User: The target is the addiction module antitoxin RelB from the Parcubacteria group: MAQPQTGVEIKYHPLVFRVDIPKLDKAVRERIKISIEKKLAIAPLLYGIPLRNELRPLRKVRIGDYRILFLLEDMEVFIIAIGNRKEIYKLTKKRIQVYTIW

The starting nanobody, numbered sequentially like the target, is: EVQLVESGGGLVRAGGSLRLSCAASLRSEELRFRIMGWFRQDPGKEREFVAAIIMLLSRTSYPDSVKGRFTISKDNARNAVYLQMNNLKPEDTAVYYCAVGNKNPSDPESYDYWGQGTQVTVSS

Co-folded model of the target and the binder:
């Protein structure tokens, strides 16, 4: 993935490349790549929709039936998960390995 | 292998404040998926949960005994967490330990790595 030149750094959870991307067909991969480059690398606050409750302060970008869930912090976009809208939120909760017993 | 270094302990009068720091040697990419916590211990007693932060979400947890008086925060650039302790009481006197773990923030057995501890003494 290309690095942004606007001071926003893009990083990925390791399972994005090992698990999430391989599940996607080629056309969907390309649409997601473009969205990362044209939206998240440029204006993540503008294009990222805040999530609620136990997934705060994560944000999402919608790409058809797919979602990119990410954390924006300190000029960094950290992509946590990419997947279908029907499963992405449950997947993300498991992936962040965080107890919510508060 | 993770090393944790606490600093900022000392002697303070009741009602005073102290700020503890804990720097971790773990890579920032790894640390963000962990819980960092503070525990305290008197000689001969078990460690008591004081504060924890879920690094990824910046979500915090405290027991009732310190809630409203203590605040845990993080500094991603320094791979560090801080414990701001306000309105200190003599019963807050203890050795304070920084720790890195997973899962249950209030359970010391959920923490894999521990610092050496820093003494906090609150005089009346």
């Amino acid at each position: 993935m290309a690095q942004p030149q606007t001071g926003v750094e893009i990083k990925y959870h390791p399972l994005v490349f090992r698990v999430d991307i391989p599940k996607l067909d080629k056309a969907v991969r390309e649409r997601i790549k473009i969205s990362i480059e044209k939206k998240l690398a440029i204006a993540p606050l503008l294009y990222g929709i805040p999530l609620r409750n136990e997934l705060r302060p994560l944000r999402k970008v919608r790409i058809g039936d797919y979602r990119i869930l990410f954390l924006l912090e300190d000029m960094e976009v950290f992509i946590i998960a990419i997947g279908n809208r029907k499963e992405i939120y449950k997947l993300t909760k498991k992936r962040i390995q965080v107890y919510t017993i508060w | 292998e993770v090393q944790l270094v606490e600093s900022g302990g000392g002697l303070v009068r009741a009602g005073g404040s102290l700020r503890l720091s804990c720097a971790a040697s773990l890579r920032s990419e790894e640390l963000r998926f962990r819980i960092m916590g503070w525990f305290r211990q008197d000689p001969g007693k078990e460690r008591e949960f004081v504060a924890a932060i879920i690094m990824l979400l910046s979500r915090t947890s405290y027991p009732d005994s310190v809630k409203g008086r203590f605040t845990i925060s993080k500094d991603n650039a320094r791979n560090a967490v801080y414990l701001q302790m306000n309105n200190l009481k003599p019963e807050d006197t203890a050795v304070y330990y920084c720790a890195v773990g997973n899962k249950n923030p209030s359970d010391p057995e959920s923490y894999d790595y521990w610092g050496q501890g820093t003494q906090v003494t609150v005089s009346s």

Advisor: All structures and outcomes here are computed predictions, not experimental measurements.

User: The first round makes the binder replacements I54T and L57D. Where does the variant land relative to its parent, the starting design?

Advisor: Below it in predicted binding, so the parent stays. In CDR2, I54 rests against target V98 and W102, and L57 against target P57, L58 and I96. The variant cannot be placed reliably, but polar or charged side chains probably suit these greasy surfaces poorly.

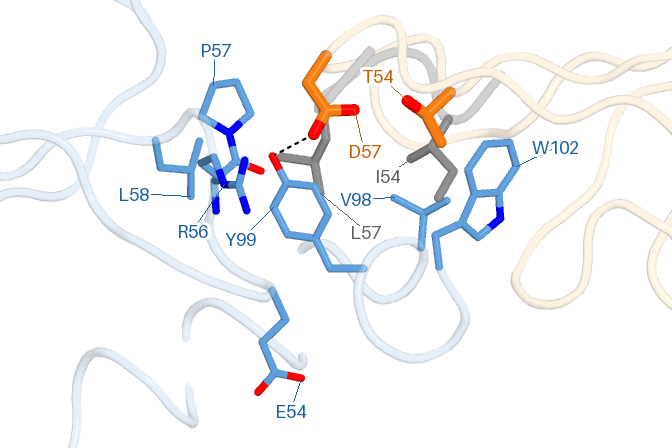
Binder I54T and L57D, old side chains gray and new orange, with target P57, L58, V98 and W102 in blue. Each close-up shows one of several predicted models, with close polar atoms joined by dashes; the description keeps to bonds found in a majority of the models.

User: What is the binding consequence of L56V, S61Y and K103E?

Advisor: Essentially unaltered predicted binding, so none is kept. Binder L56 reaches target F78, I80 and I96, while the shorter valine retains only I96. Binder positions 61 and 103 still meet target W102 and Y99, respectively. W102 trades binder I54 and R59 for F49 and S106, so gains may offset losses.

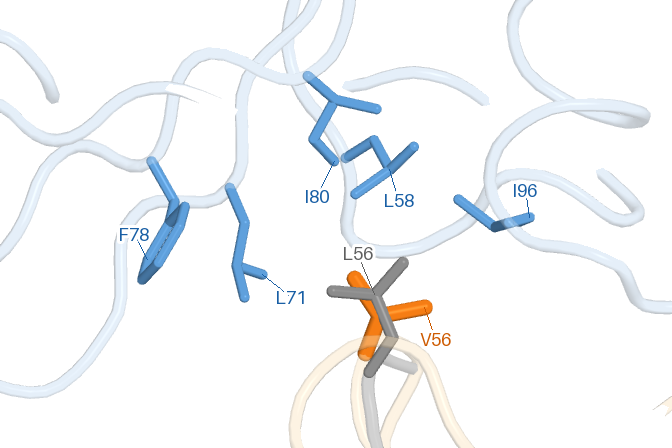
Binder L56V with target F78, I80 and I96.

User: Do F33Y and R59Q help or harm?

Advisor: They harm predicted binding and are dropped. Binder F33 lies against target H13 and F78. Binder R59 hydrogen-bonds to the target backbone at N53 and E54 and touches W102. Glutamine may lack that reach, though the variant's pose is too uncertain to tell.

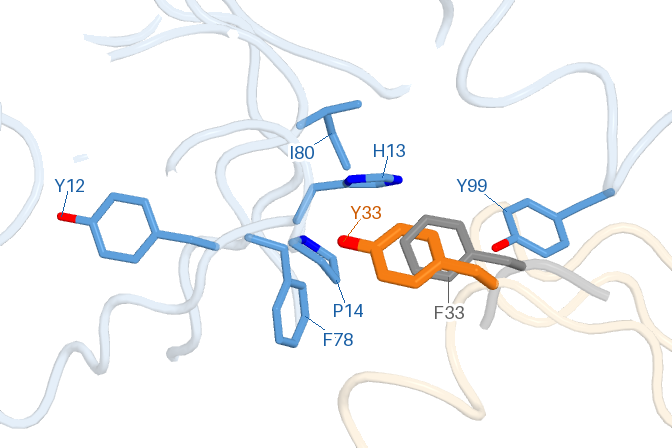
Binder F33Y with target H13, P14 and F78.

User: Where does F33Y land when paired with S61T?

Advisor: On par in the predictions, so the parent stands. Binder Y33 keeps target H13 and exchanges F78 for P14, while binder T61 still touches target W102. Tyrosine seems tolerable, which points toward R59Q as the previous round's problem.

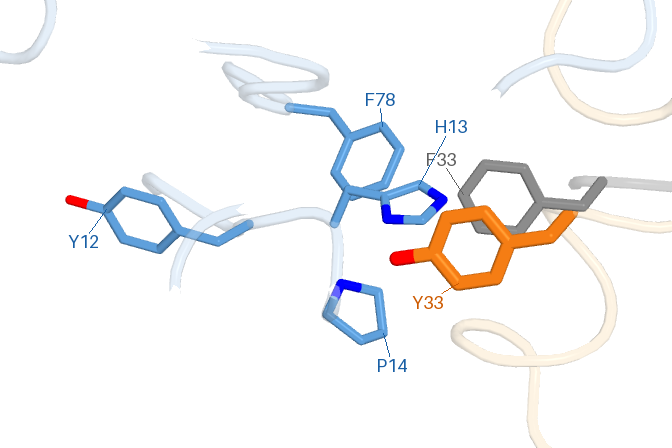
Binder F33Y with target Y12, H13, P14 and F78.

User: Summarise what S28Y and F33V do to binding.

Advisor: They enhance predicted binding, making this the new parent. In CDR1, S28 has no stable partner, whereas Y28 lies against target K11 and E76 and hydrogen-bonds to E76. Binder V33 keeps target H13 and F78, adds P14, and bonds through its backbone to Y99.

The binder shifts, losing a few contacts but forming salt bridges from its E30 to target R18 and its R32 to target E73. A larger residue at 28 and a smaller one at 33 may together seat the loop better.

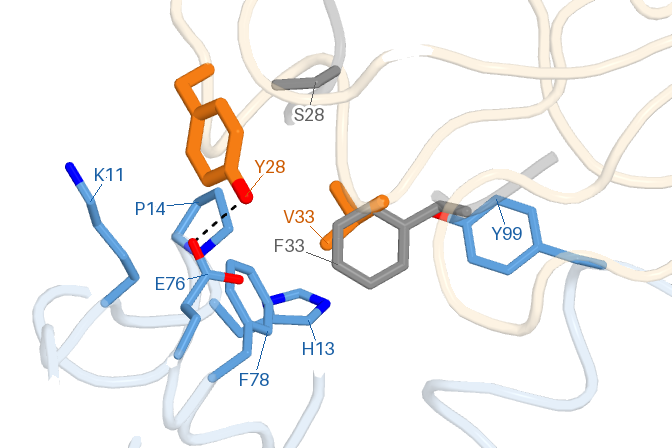
Binder S28Y and F33V with target K11, H13, P14, E76 and F78.

User: Tell me plainly whether Y28N and V33I help or harm.

Advisor: They harm predicted binding greatly, so Y28 and V33 stay. Binder N28 loses the hold on target K11 and E76, and binder I33 keeps target H13 and F78 but loses P14 and Y99. The pose shifts and both recently gained salt bridges disappear, suggesting that these CDR1 contacts depend on one another.

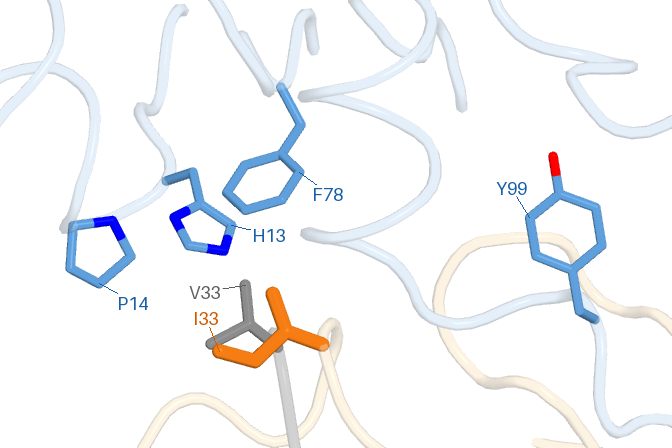
Binder V33I with target H13, P14, F78 and Y99.

User: How does E29D with P105A compare with the parent?

Advisor: It is predicted to fall below it and is set aside. Binder E29 forms a salt bridge with target K11, which the shorter aspartate loses. Binder P105 rests on target W102, whereas alanine only grazes Y99. The binder also moves, breaking its E30 bridge to target R18. Either replacement could be responsible.

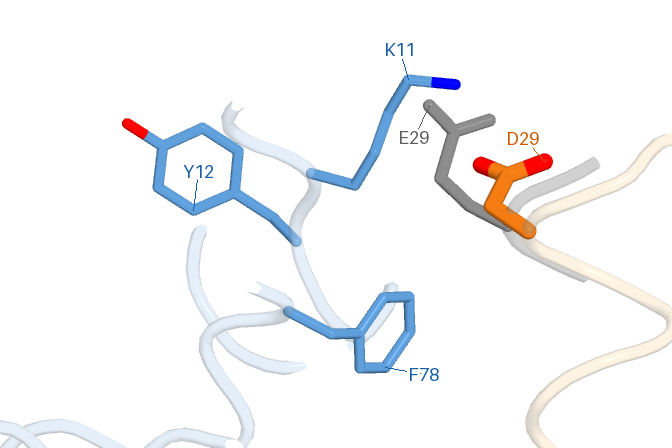
Binder E29D with target K11, Y12 and F78.

User: What happens to binding with R34Y and S61A?

Advisor: It is sharply reduced in the prediction, and neither is kept. Binder R34 only brushes target Y99, and tyrosine finds no lasting partner. Binder A61 still meets target W102. These local changes explain little, but binder Y28 also loses target K11 and E76, suggesting an indirect disturbance of CDR1.

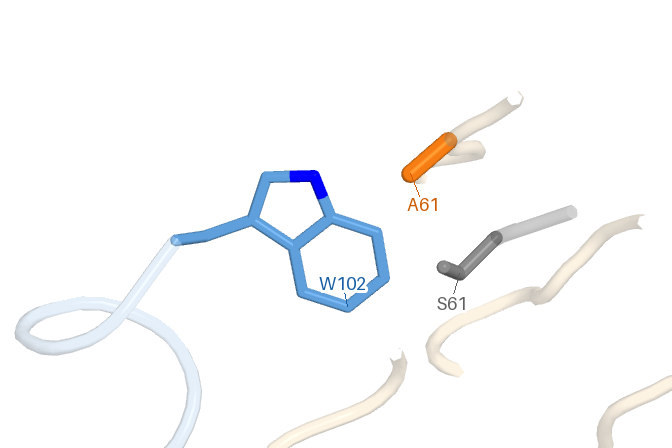
Binder S61A with target W102.

User: Do E29W, R32N and R59M help or harm?

Advisor: They do great harm to predicted binding, so the parent remains. Binder E29 pairs with target K11, and binder R32 with target E73 and E76, while binder R59 now only skims the surface. No dependable pose emerges, but removing two charges that complement the target's strands is a plausible cause.

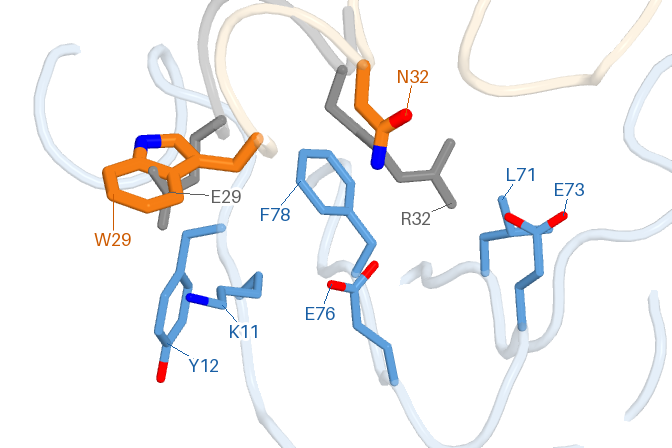
Binder E29W and R32N, laid onto the parent's pose, with target K11, E73, E76 and F78.

User: Where do I35V and K103H leave the design?

Advisor: Level with the parent in predicted binding, and not adopted. Binder 35 gives up target Y99 for a glancing touch on W102. Binder 103 loses a backbone hydrogen bond with target T100 and just brushes V98. Those contacts appear dispensable in this parent.

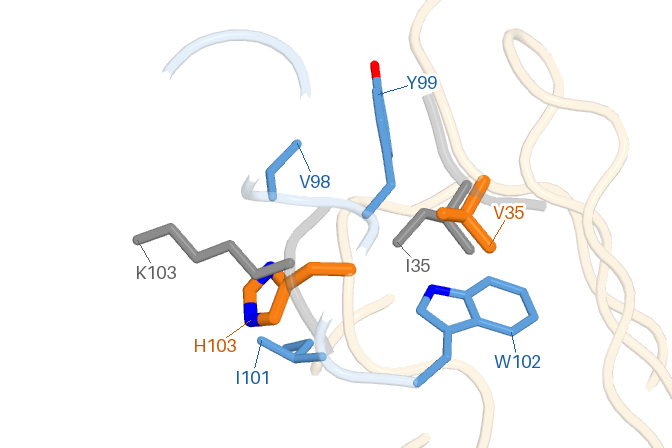
Binder I35V and K103H with target V98, Y99 and W102.

User: Summarise the effect of R32M and K103F.

Advisor: Greatly reduced predicted binding, so both are discarded. The parent's R32 bridges target E73 and E76, and its K103 bonds to the backbone of target T100. The variant has no trustworthy pose. Since position 103 tolerates histidine, losing the arginine's charge is the likelier cause, though phenylalanine may contribute.

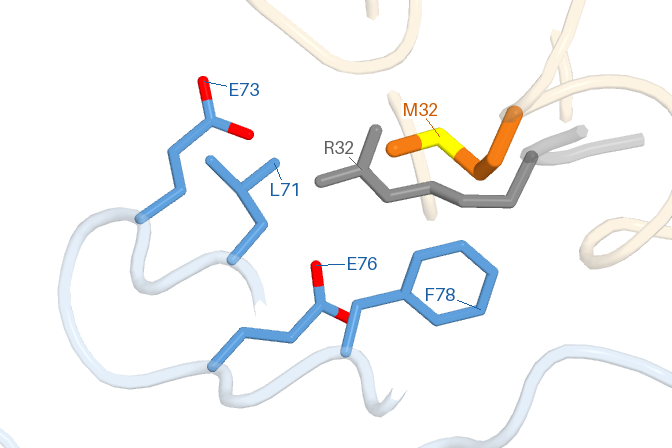
Binder R32M with target E73, E76 and F78.

User: Are I54Q, N104Y and S106Y a help or a harm?

Advisor: A large predicted help, and this becomes the parent. Binder I54 touches target Y99 and W102; glutamine keeps W102 and hydrogen-bonds to the backbone of target I96. Binder 104 has no steady partner before or after, and binder 106 gains only a light touch on target I101.

Elsewhere, binder L57 gains target P57 and L71, and binder I35 gains target W102. The glutamine's bond may anchor CDR2, but this round cannot separate the three replacements.

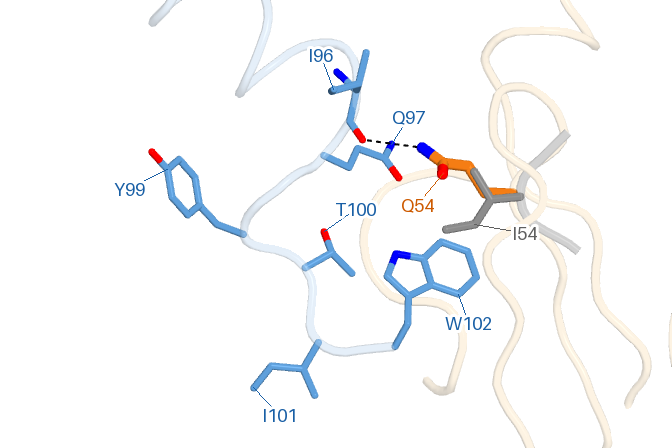
Binder I54Q with target I96, Y99 and W102.

User: Where does the variant with A52G and P105I land?

Advisor: Above the parent in the predictions, so it takes over. Binder 52 loses a faint contact with target W102. Binder 105 leaves W102 for target V98 and forms a backbone-to-backbone hydrogen bond with Y99. Unlike proline, isoleucine has a backbone NH, which may permit that pairing. Binder I35, Q54 and R59 also switch from W102 to V98, suggesting that the target's tail settles differently.

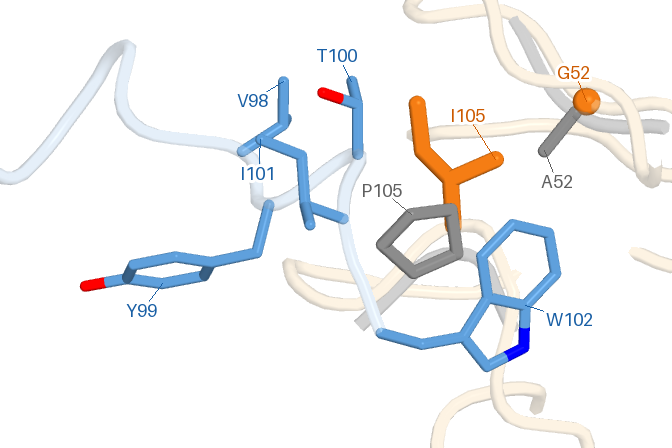
Binder A52G and P105I with target V98, Y99 and W102.

User: What do Y104N and I105F mean for binding?

Advisor: Little predicted change, so the parent is retained. Binder N104 touches target Y99 as the tyrosine does. Binder F105 preserves the contact with target V98 and the Y99 backbone bond, adding T100. The backbone pairing may matter more than the exact side chain.

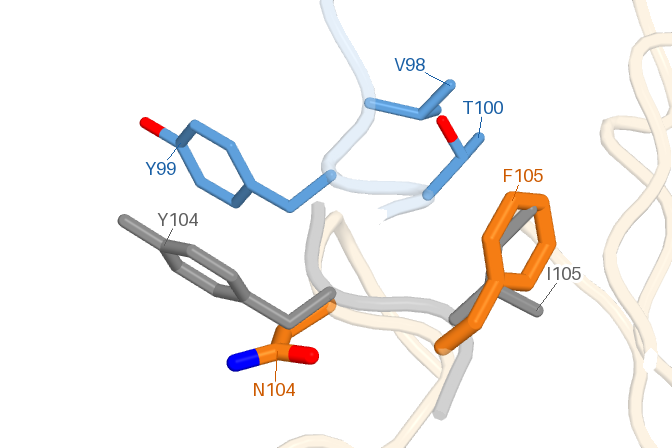
Binder Y104N and I105F with target V98, Y99 and T100.

User: Plainly, do R32P and L56I help or harm?

Advisor: They harm predicted binding severely and are rejected. Binder R32 pairs with target E73 and E76, and binder L56 nestles against target L71, F78 and I80. The variant's placement is unresolved. Proline removes the charge and may distort CDR1, while isoleucine's branching may fit the hydrophobic patch less well.

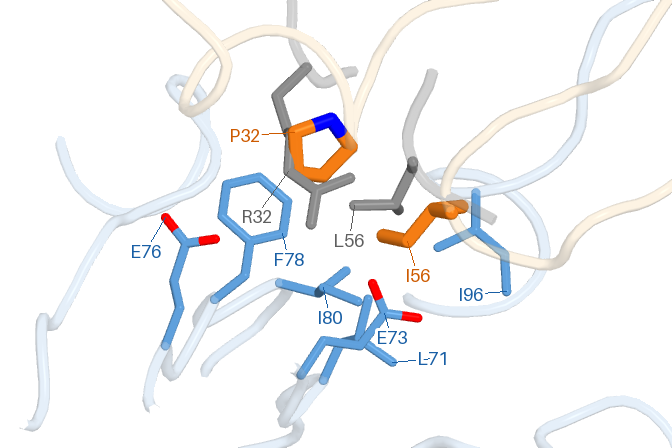
Binder R32P and L56I with target L71, E73, E76, F78 and I80.

User: Where do L57I and I105V land against the parent?

Advisor: Far below it in predicted binding, so neither carries forward. Binder L57 spans target P57, L71 and I96, but isoleucine retains only P57. Binder Q54 also loses its bond to target I96. Binder V105 keeps target V98 and the Y99 bond, so the altered shape at 57 is the stronger suspect.

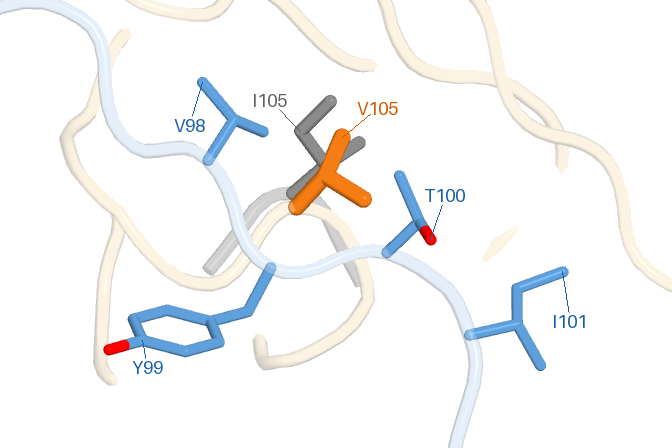
Binder I105V with target V98, Y99 and T100.

User: Which design is best overall?

Advisor: The one carrying S28Y, F33V, A52G, I54Q, N104Y, P105I and S106Y, predicted to bind far better than the start, with a confidently modelled interface: EVQLVESGGGLVRAGGSLRLSCAASLRYEELRVRIMGWFRQDPGKEREFVAGIQMLLSRTSYPDSVKGRFTISKDNARNAVYLQMNNLKPEDTAVYYCAVGNKYIYDPESYDYWGQGTQVTVSS

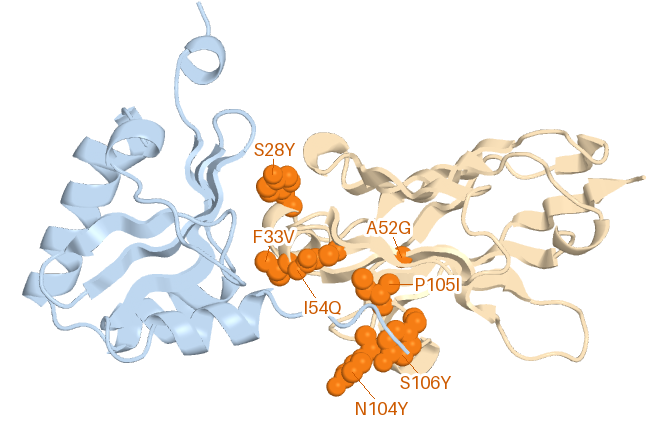
The final complex, target pale blue and binder pale orange, with side chains that differ from the start as orange spheres.

User: What does this target want from a binder?

Advisor: In CDR1, the predictions favor complementary charge and close fit: arginine at 32 for target E73 and E76, glutamate at 30 for target R18, and tyrosine at 28 and glutamate at 29 beside target K11. A compact valine at 33 suits target H13, P14 and F78.

In CDR2, they favor leucines at 56 and 57 against target P57, L71, F78, I80 and I96, with glutamine at 54 and arginine at 59 bonding to the I96 backbone. In CDR3, they favor a hydrophobic residue at 105 that covers target V98 and pairs with the Y99 backbone, plus tyrosine at 106 along the target's tail.

The changes to avoid, each inferred from combined replacements, are removing the charge at binder 32, losing the ring at 28, shortening 29, putting tyrosine at 34, and placing a charged or beta-branched residue at 57.